Target, Cys-tRNA(Pro)/Cys-tRNA(Cys) deacylase: MSRTTVATLALAKAGIAFSACPYDYDPDAPRIGLQAAEALGRSPDQVFKTLMAEVDGKPVCVVVPSDREVSMKKLAAAFGGKSAQMMKPADAERLTGFKVGGISPFGQRRTVPTAMDETAELFEELLINGGQRGLLVGLKPADAVRAAQMRLVDLVA

Starting binder, a nanobody (VHH): EVQVVESGGGLVQPGGSLRLSCAASGFTSSFRIKPMGWYRQAPGNQHERVAIITSDGTTDYPDSVKGRFTISRDNAKNTGYLQMNSLKSEDTAVYYCATAIRRGGSRGKIYWGQGTQVTVSS

The site on the target comprises helix residues K74, E118, T119, E121, L122, P141, A142 and V145, strand residues R151, L152 and V153, and loop residues S43, D45, D67, R68, F123, D154, V156 and A157. Residues are numbered sequentially along each chain, not by an antibody scheme.

All structures and changes in binding here are computed predictions, with nothing measured at the bench. Each trial makes one or more replacements in the parent, the best binder so far, and is compared with it. The first parent is the starting nanobody, which cannot be placed on the target with confidence.

## Trial 1: position 58

The replacement is T to S at position 58, in CDR2, where the parent's contacts are unknown. It is predicted to be tolerated, and the parent stays as it is. Removing a methyl group leaves the binder's placement uncertain, so there are no contacts to interpret.

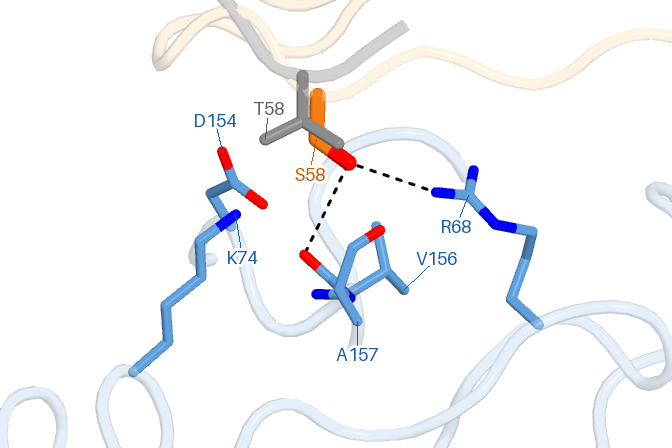
T to S at position 58 with target R68, K74, D154, V156 and A157, showing the old side chain in gray, the new one in orange and target residues in blue. These views use one predicted model apiece and draw its polar contacts as dashes; the text counts only contacts that most of the models share.

## Trial 2: positions 58 and 110

This trial combines T to V at position 58 with I to H at position 110, in CDR3. Neither old residue has known contacts. The predicted effect is negative, and both replacements are dropped. With no reliable model of the complex, the loss cannot be explained or assigned to either one.

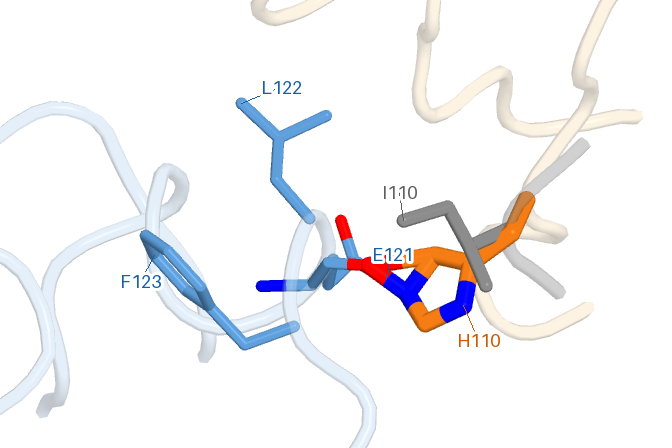
I to H at position 110, with target E121, L122 and F123.

## Trial 3: position 110

I to W at position 110 puts a large aromatic ring in place of a branched side chain whose partners are still unknown. This is predicted to be damaging and is not kept. The variant also lacks a dependable placement, leaving the cause open.

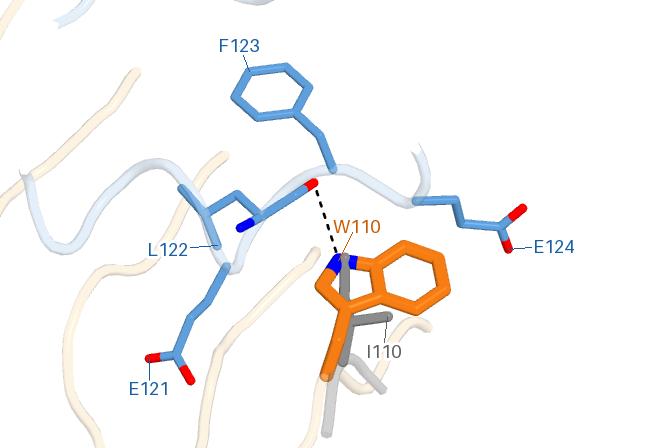
I to W at position 110, beside target E121, L122, F123 and E124.

## Trial 4: position 56

D to G at position 56 removes an acidic CDR2 side chain, again with no established contacts. The replacement is predicted to be advantageous, and this variant becomes the parent.

The binder now takes a defined place on the target, with the backbone of its G56 hydrogen bonded to target D154. An aspartate here would put two negative charges close together, so relief of that repulsion is a plausible reason for the gain.

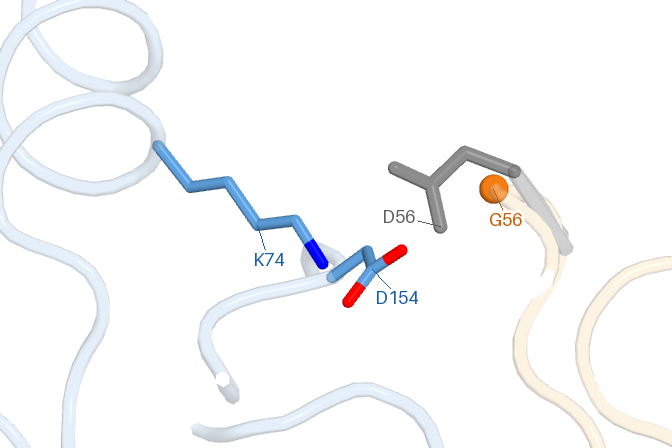
D to G at position 56, with target K74 and D154.

## Trial 5: position 58

The replacement is T to M at position 58. In the parent, the threonine hydrogen bonds to target K74 and rests against target V156. The predicted effect is negative, so threonine stays.

Methionine touches target A157 instead and has no hydroxyl to offer the lysine. Two hydrogen bonds in CDR3 also disappear, from binder R102 to the backbone of target L152 and from the backbone of binder G108 to target E121. The position probably suits a short polar side chain.

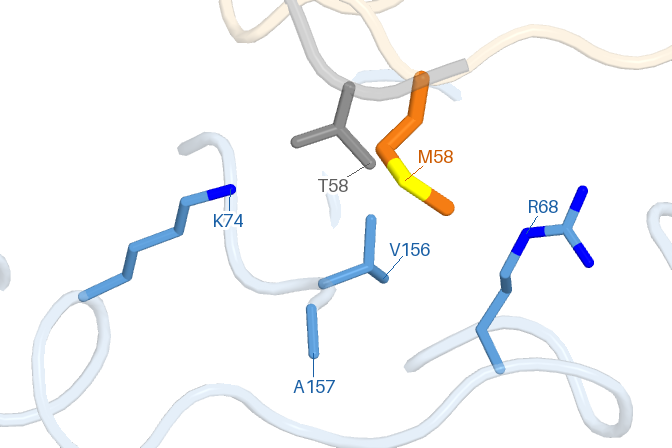
T to M at position 58, among target R68, K74, V156 and A157.

## Trial 6: position 98

A to M at position 98 enlarges a CDR3 residue that only grazes target L122. The prediction is essentially unchanged, and the parent is retained.

Methionine sits more fully against target L122, while binder I110 trades that leucine for target E121. Binder R102 also loses its hydrogen bond to the backbone of target L152. The gains and losses may simply cancel.

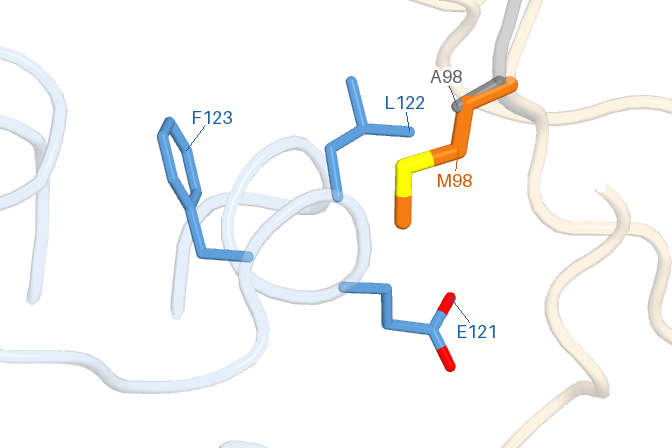
A to M at position 98, with target E121, L122 and F123.

## Trial 7: position 55

S to K at position 55 replaces a CDR2 serine that hydrogen bonds to target E118 through both its backbone and its side chain. The predicted effect is strongly negative, and the variant is discarded.

The binder no longer has a reliable placement. Although lysine next to glutamate looks attractive by charge, the serine's bonds probably depend on a close fit that a long side chain cannot reproduce.

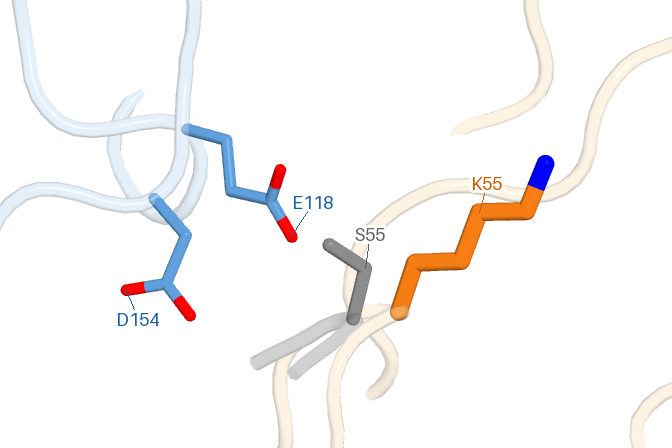
S to K at position 55, near target E118 and D154.

## Trial 8: position 60

The replacement is D to N at position 60, in CDR2. The aspartate lies against target R68 and close to the like charge of target D67. The predicted effect is positive, and N60 joins G56 in the parent.

Asparagine keeps the contact with target R68 and hydrogen bonds to D67. Nearby, binder T58 gains a hydrogen bond to the backbone of target V156. An amide is about the size of a carboxylate but is neutral and can donate hydrogen bonds, so it likely turns a repulsion into an attraction without disturbing the fit.

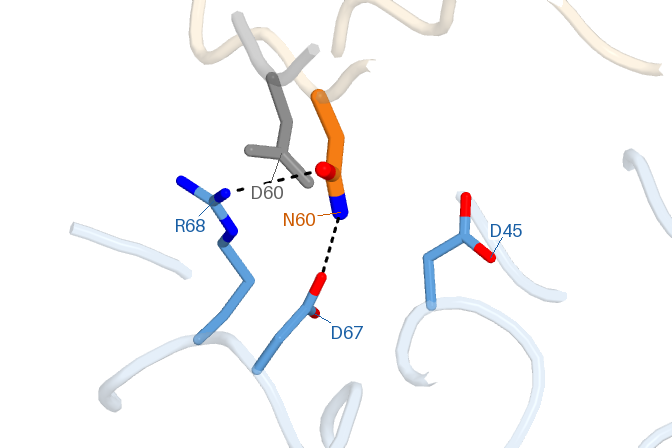
D to N at position 60, with target D45, D67 and R68.

## Trial 9: positions 52 and 107

I to F at position 52, in CDR2, comes with R to L at position 107, in CDR3. The isoleucine nestles against target T119, L122 and F123. The arginine touches target A142 and V145, near the positive charge of target R146. Together the replacements are predicted to be damaging, and neither is kept.

Phenylalanine holds target T119 and L122 but exchanges F123 for D45, a less natural partner for a nonpolar ring. The new leucine touches only target A142. Either change in packing could account for the loss.

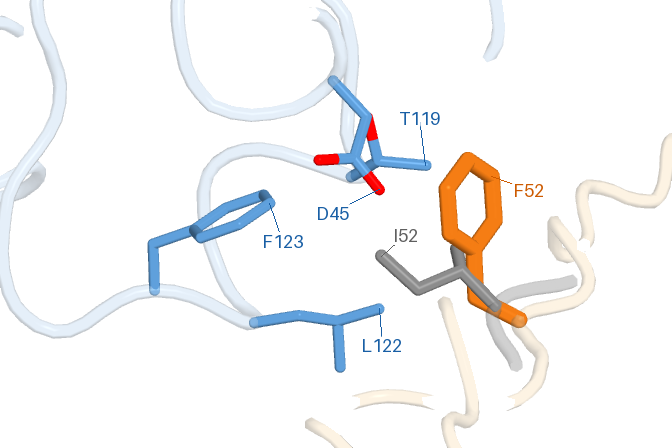
I to F at position 52, with target D45, T119, L122 and F123.

## Trial 10: position 54

T to S at position 54 trims a CDR2 residue that leans on target D154 and hydrogen bonds to it. The replacement is predicted to be tolerated but is not carried forward.

Serine contacts target E118 instead, and binder I110 gains contact with target E121. The hydrogen bonds from binder T58 to target K74 and from binder N60 to target D67 are lost. The contacts do not explain why this costs so little.

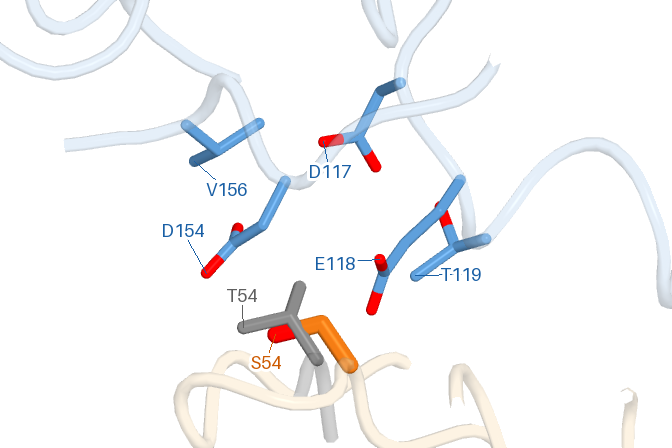
T to S at position 54, among target D117, E118, T119, D154 and V156.

## Trial 11: positions 34 and 55

This trial pairs K to H at position 34, in CDR1, with S to R at position 55. The lysine only brushes target E118, which the serine holds by backbone and side-chain hydrogen bonds. The predicted effect is negative, and the parent stands.

Histidine meets target E118 and hydrogen bonds to it, and binder G105 gains a backbone-to-backbone bond with target L152. Arginine keeps only the backbone bond to target E118. Loss of the serine hydroxyl is a plausible cause, in line with trial 7, though this pair alone cannot establish it.

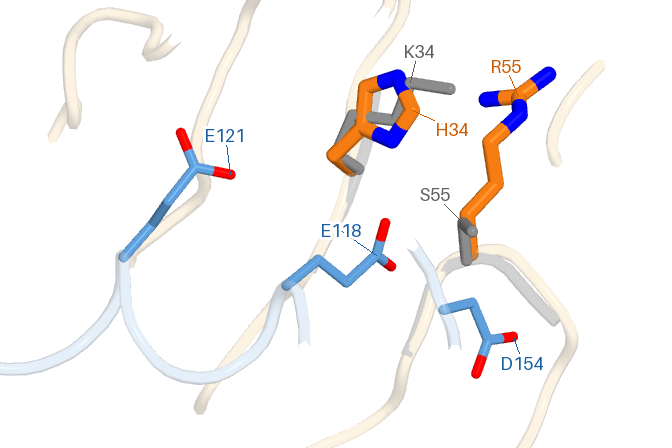
S to R at position 55 and K to H at position 34, with target E118, E121 and D154.

## Trial 12: position 60

N to I at position 60 puts a hydrocarbon in place of the amide that bonds to target D67 and touches target R68. It is predicted to be damaging, so asparagine remains.

Isoleucine still touches target R68 but cannot bond to D67. Binder I52 also loses contact with target T119, and binder T58 loses its bond to the backbone of target V156. The asparagine's value therefore seems to include its hydrogen bonding as well as its lack of charge.

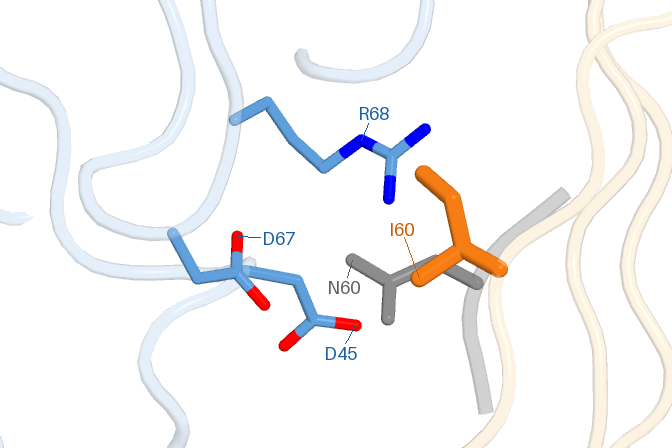
N to I at position 60, beside target D45, D67 and R68.

## Trial 13: position 34

K to H at position 34 is now made alone, replacing the lysine that lightly touches target E118. The predicted effect is neutral, and the parent keeps its lysine.

Histidine again hydrogen bonds to target E118, while binder R107 loses contact with target A142. Since this replacement is harmless by itself in the same parent, the arginine at position 55 is the likely source of the loss in trial 11.

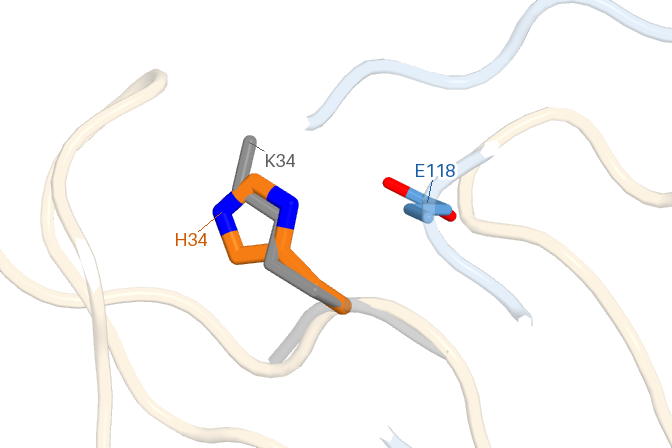
K to H at position 34, with target E118.

## Trial 14: position 102

The replacement is R to L at position 102, in CDR3. The arginine forms salt bridges with target E118 and E121, lies along target E121 and L152, and hydrogen bonds to the L152 backbone. Leucine is predicted to be severely damaging and is rejected.

It makes no lasting contact with the target. Binder K34 picks up a salt bridge to target E118, but this apparently cannot stand in for a positive group that spans both glutamates.

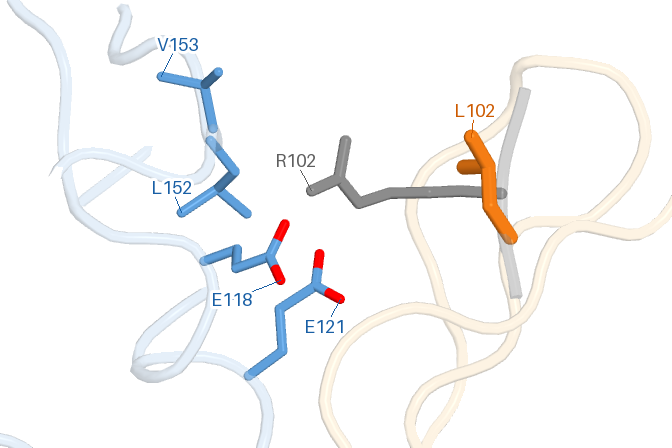
R to L at position 102, with target E118, E121, L152 and V153.

## Trial 15: position 102

R to K at position 102 keeps the charge of the residue that engages target E118, E121 and L152 but changes its shape. The predicted effect is negative, though less so than with leucine, and arginine stays.

Lysine retains only the salt bridge to target E121. Charge seems to supply part of what is needed, while arginine's broad, flat guanidinium group can reach several partners at once.

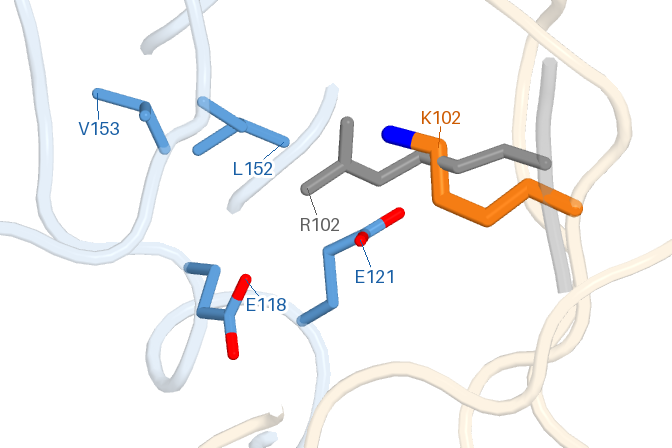
R to K at position 102, near target E118, E121, L152 and V153.

## Trial 16: positions 58 and 107

T to S at position 58 is combined with R to I at position 107. The threonine hydrogen bonds to target K74 and the backbone of target V156, and also rests on that valine. The arginine touches target A142 and V145, close to target R146. The pair is predicted to be advantageous, and both replacements enter the parent.

Serine keeps both hydrogen bonds, and isoleucine settles against target P141, A142 and L152. Binder G105 gains a backbone-to-backbone bond with target L152, and binder T54 gains contact with target E118. Covering a nonpolar patch while removing a charge repulsion could explain the gain. However, neither replacement is tested alone in this parent, so the credit cannot be divided.

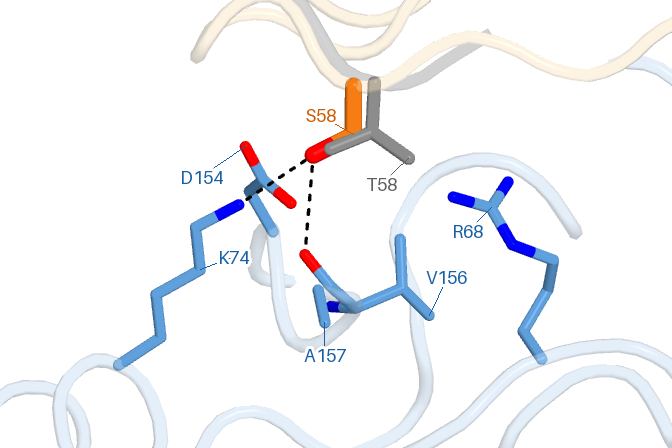
T to S at position 58, with target R68, K74, D154, V156 and A157.

## Trial 17: position 56

G to Y at position 56 adds a large ring to a residue whose only contact is a backbone hydrogen bond to target D154. Tyrosine is predicted to be tolerated, and the parent is unchanged.

The backbone bond survives and the tyrosine lies against target K74 and D154, while binder T54 loses contact with target E118. There is evidently room here, which suggests that the gain in trial 4 owes more to removing the acid than to glycine's size or flexibility.

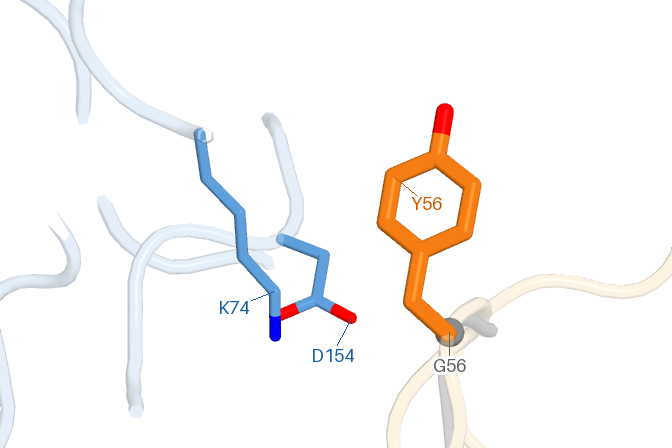
G to Y at position 56, beside target K74 and D154.

## Trial 18: position 102

R to I at position 102 puts a branched nonpolar residue in place of the arginine, which in this parent bridges target E118 and E121 and lies against E121 and L152. The predicted effect is strongly negative, and the replacement is dropped.

Isoleucine scarcely reaches target E121. Binder G105 loses its backbone bond to target L152, and binder I107 comes away from target P141 and L152. The arginine probably helps hold the neighboring stretch of CDR3 in place.

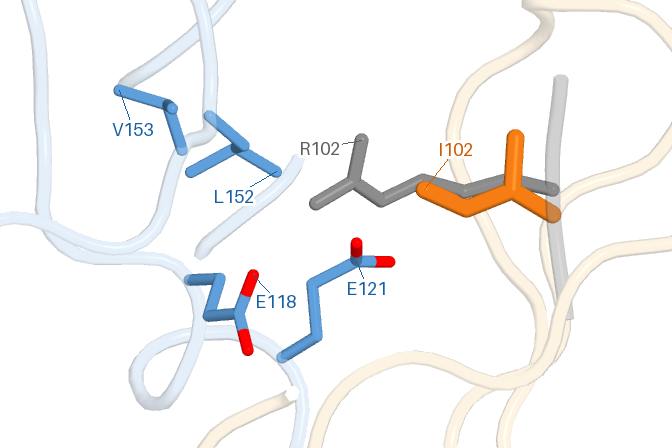
R to I at position 102, with target E118, E121, L152 and V153.

## The resulting design and the target's preferences

The best design overall comes from trial 16: EVQVVESGGGLVQPGGSLRLSCAASGFTSSFRIKPMGWYRQAPGNQHERVAIITSGGSTNYPDSVKGRFTISRDNAKNTGYLQMNSLKSEDTAVYYCATAIRRGGSIGKIYWGQGTQVTVSS

It carries D to G at position 56, T to S at position 58, D to N at position 60 and R to I at position 107. Its predicted binding is far better than that of the start, and its interface is modelled with confidence.

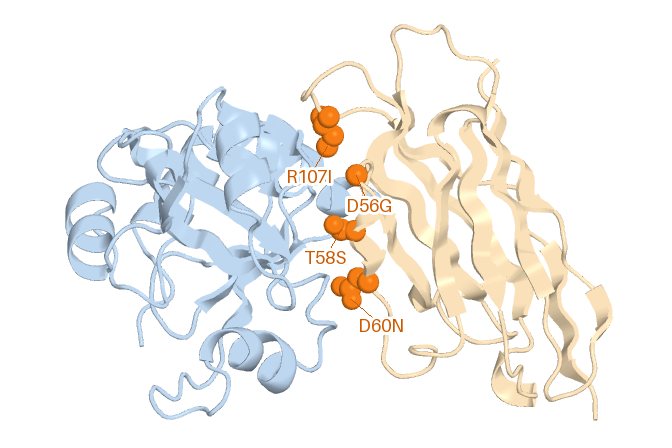
The whole final complex, with the target in pale blue, the binder in pale orange and the side chains that differ from the start as orange spheres.

The predictions favor a binder that meets target E118 and E121 precisely. Binder R102 bridges both, and binder S55 holds E118 through its backbone and hydroxyl. Every variant that alters either residue fares worse. The backbone of binder G108 adds a hydrogen bond to target E121.

Along the rest of CDR2, they favor uncharged residues that can hydrogen bond: an amide at position 60 for target D67, a small hydroxyl side chain at 58 for target K74 and the V156 backbone, and threonine or serine at 54. Position 56 bonds to target D154 through its backbone and accepts glycine or tyrosine.

The favored design also covers the nonpolar surfaces, with binder I107 on target P141, A142 and L152, and binder P35, I52 and I110 around target L122. In the framework, binder Y39 bonds to the backbone of target L122 and binder R49 forms a salt bridge with target D45, though no trial tests these two.

The predictions argue against acidic residues at binder positions 56 and 60, long basic side chains at 55, nonpolar ones at 58 and 60, and above all the loss of the positive charge at 102.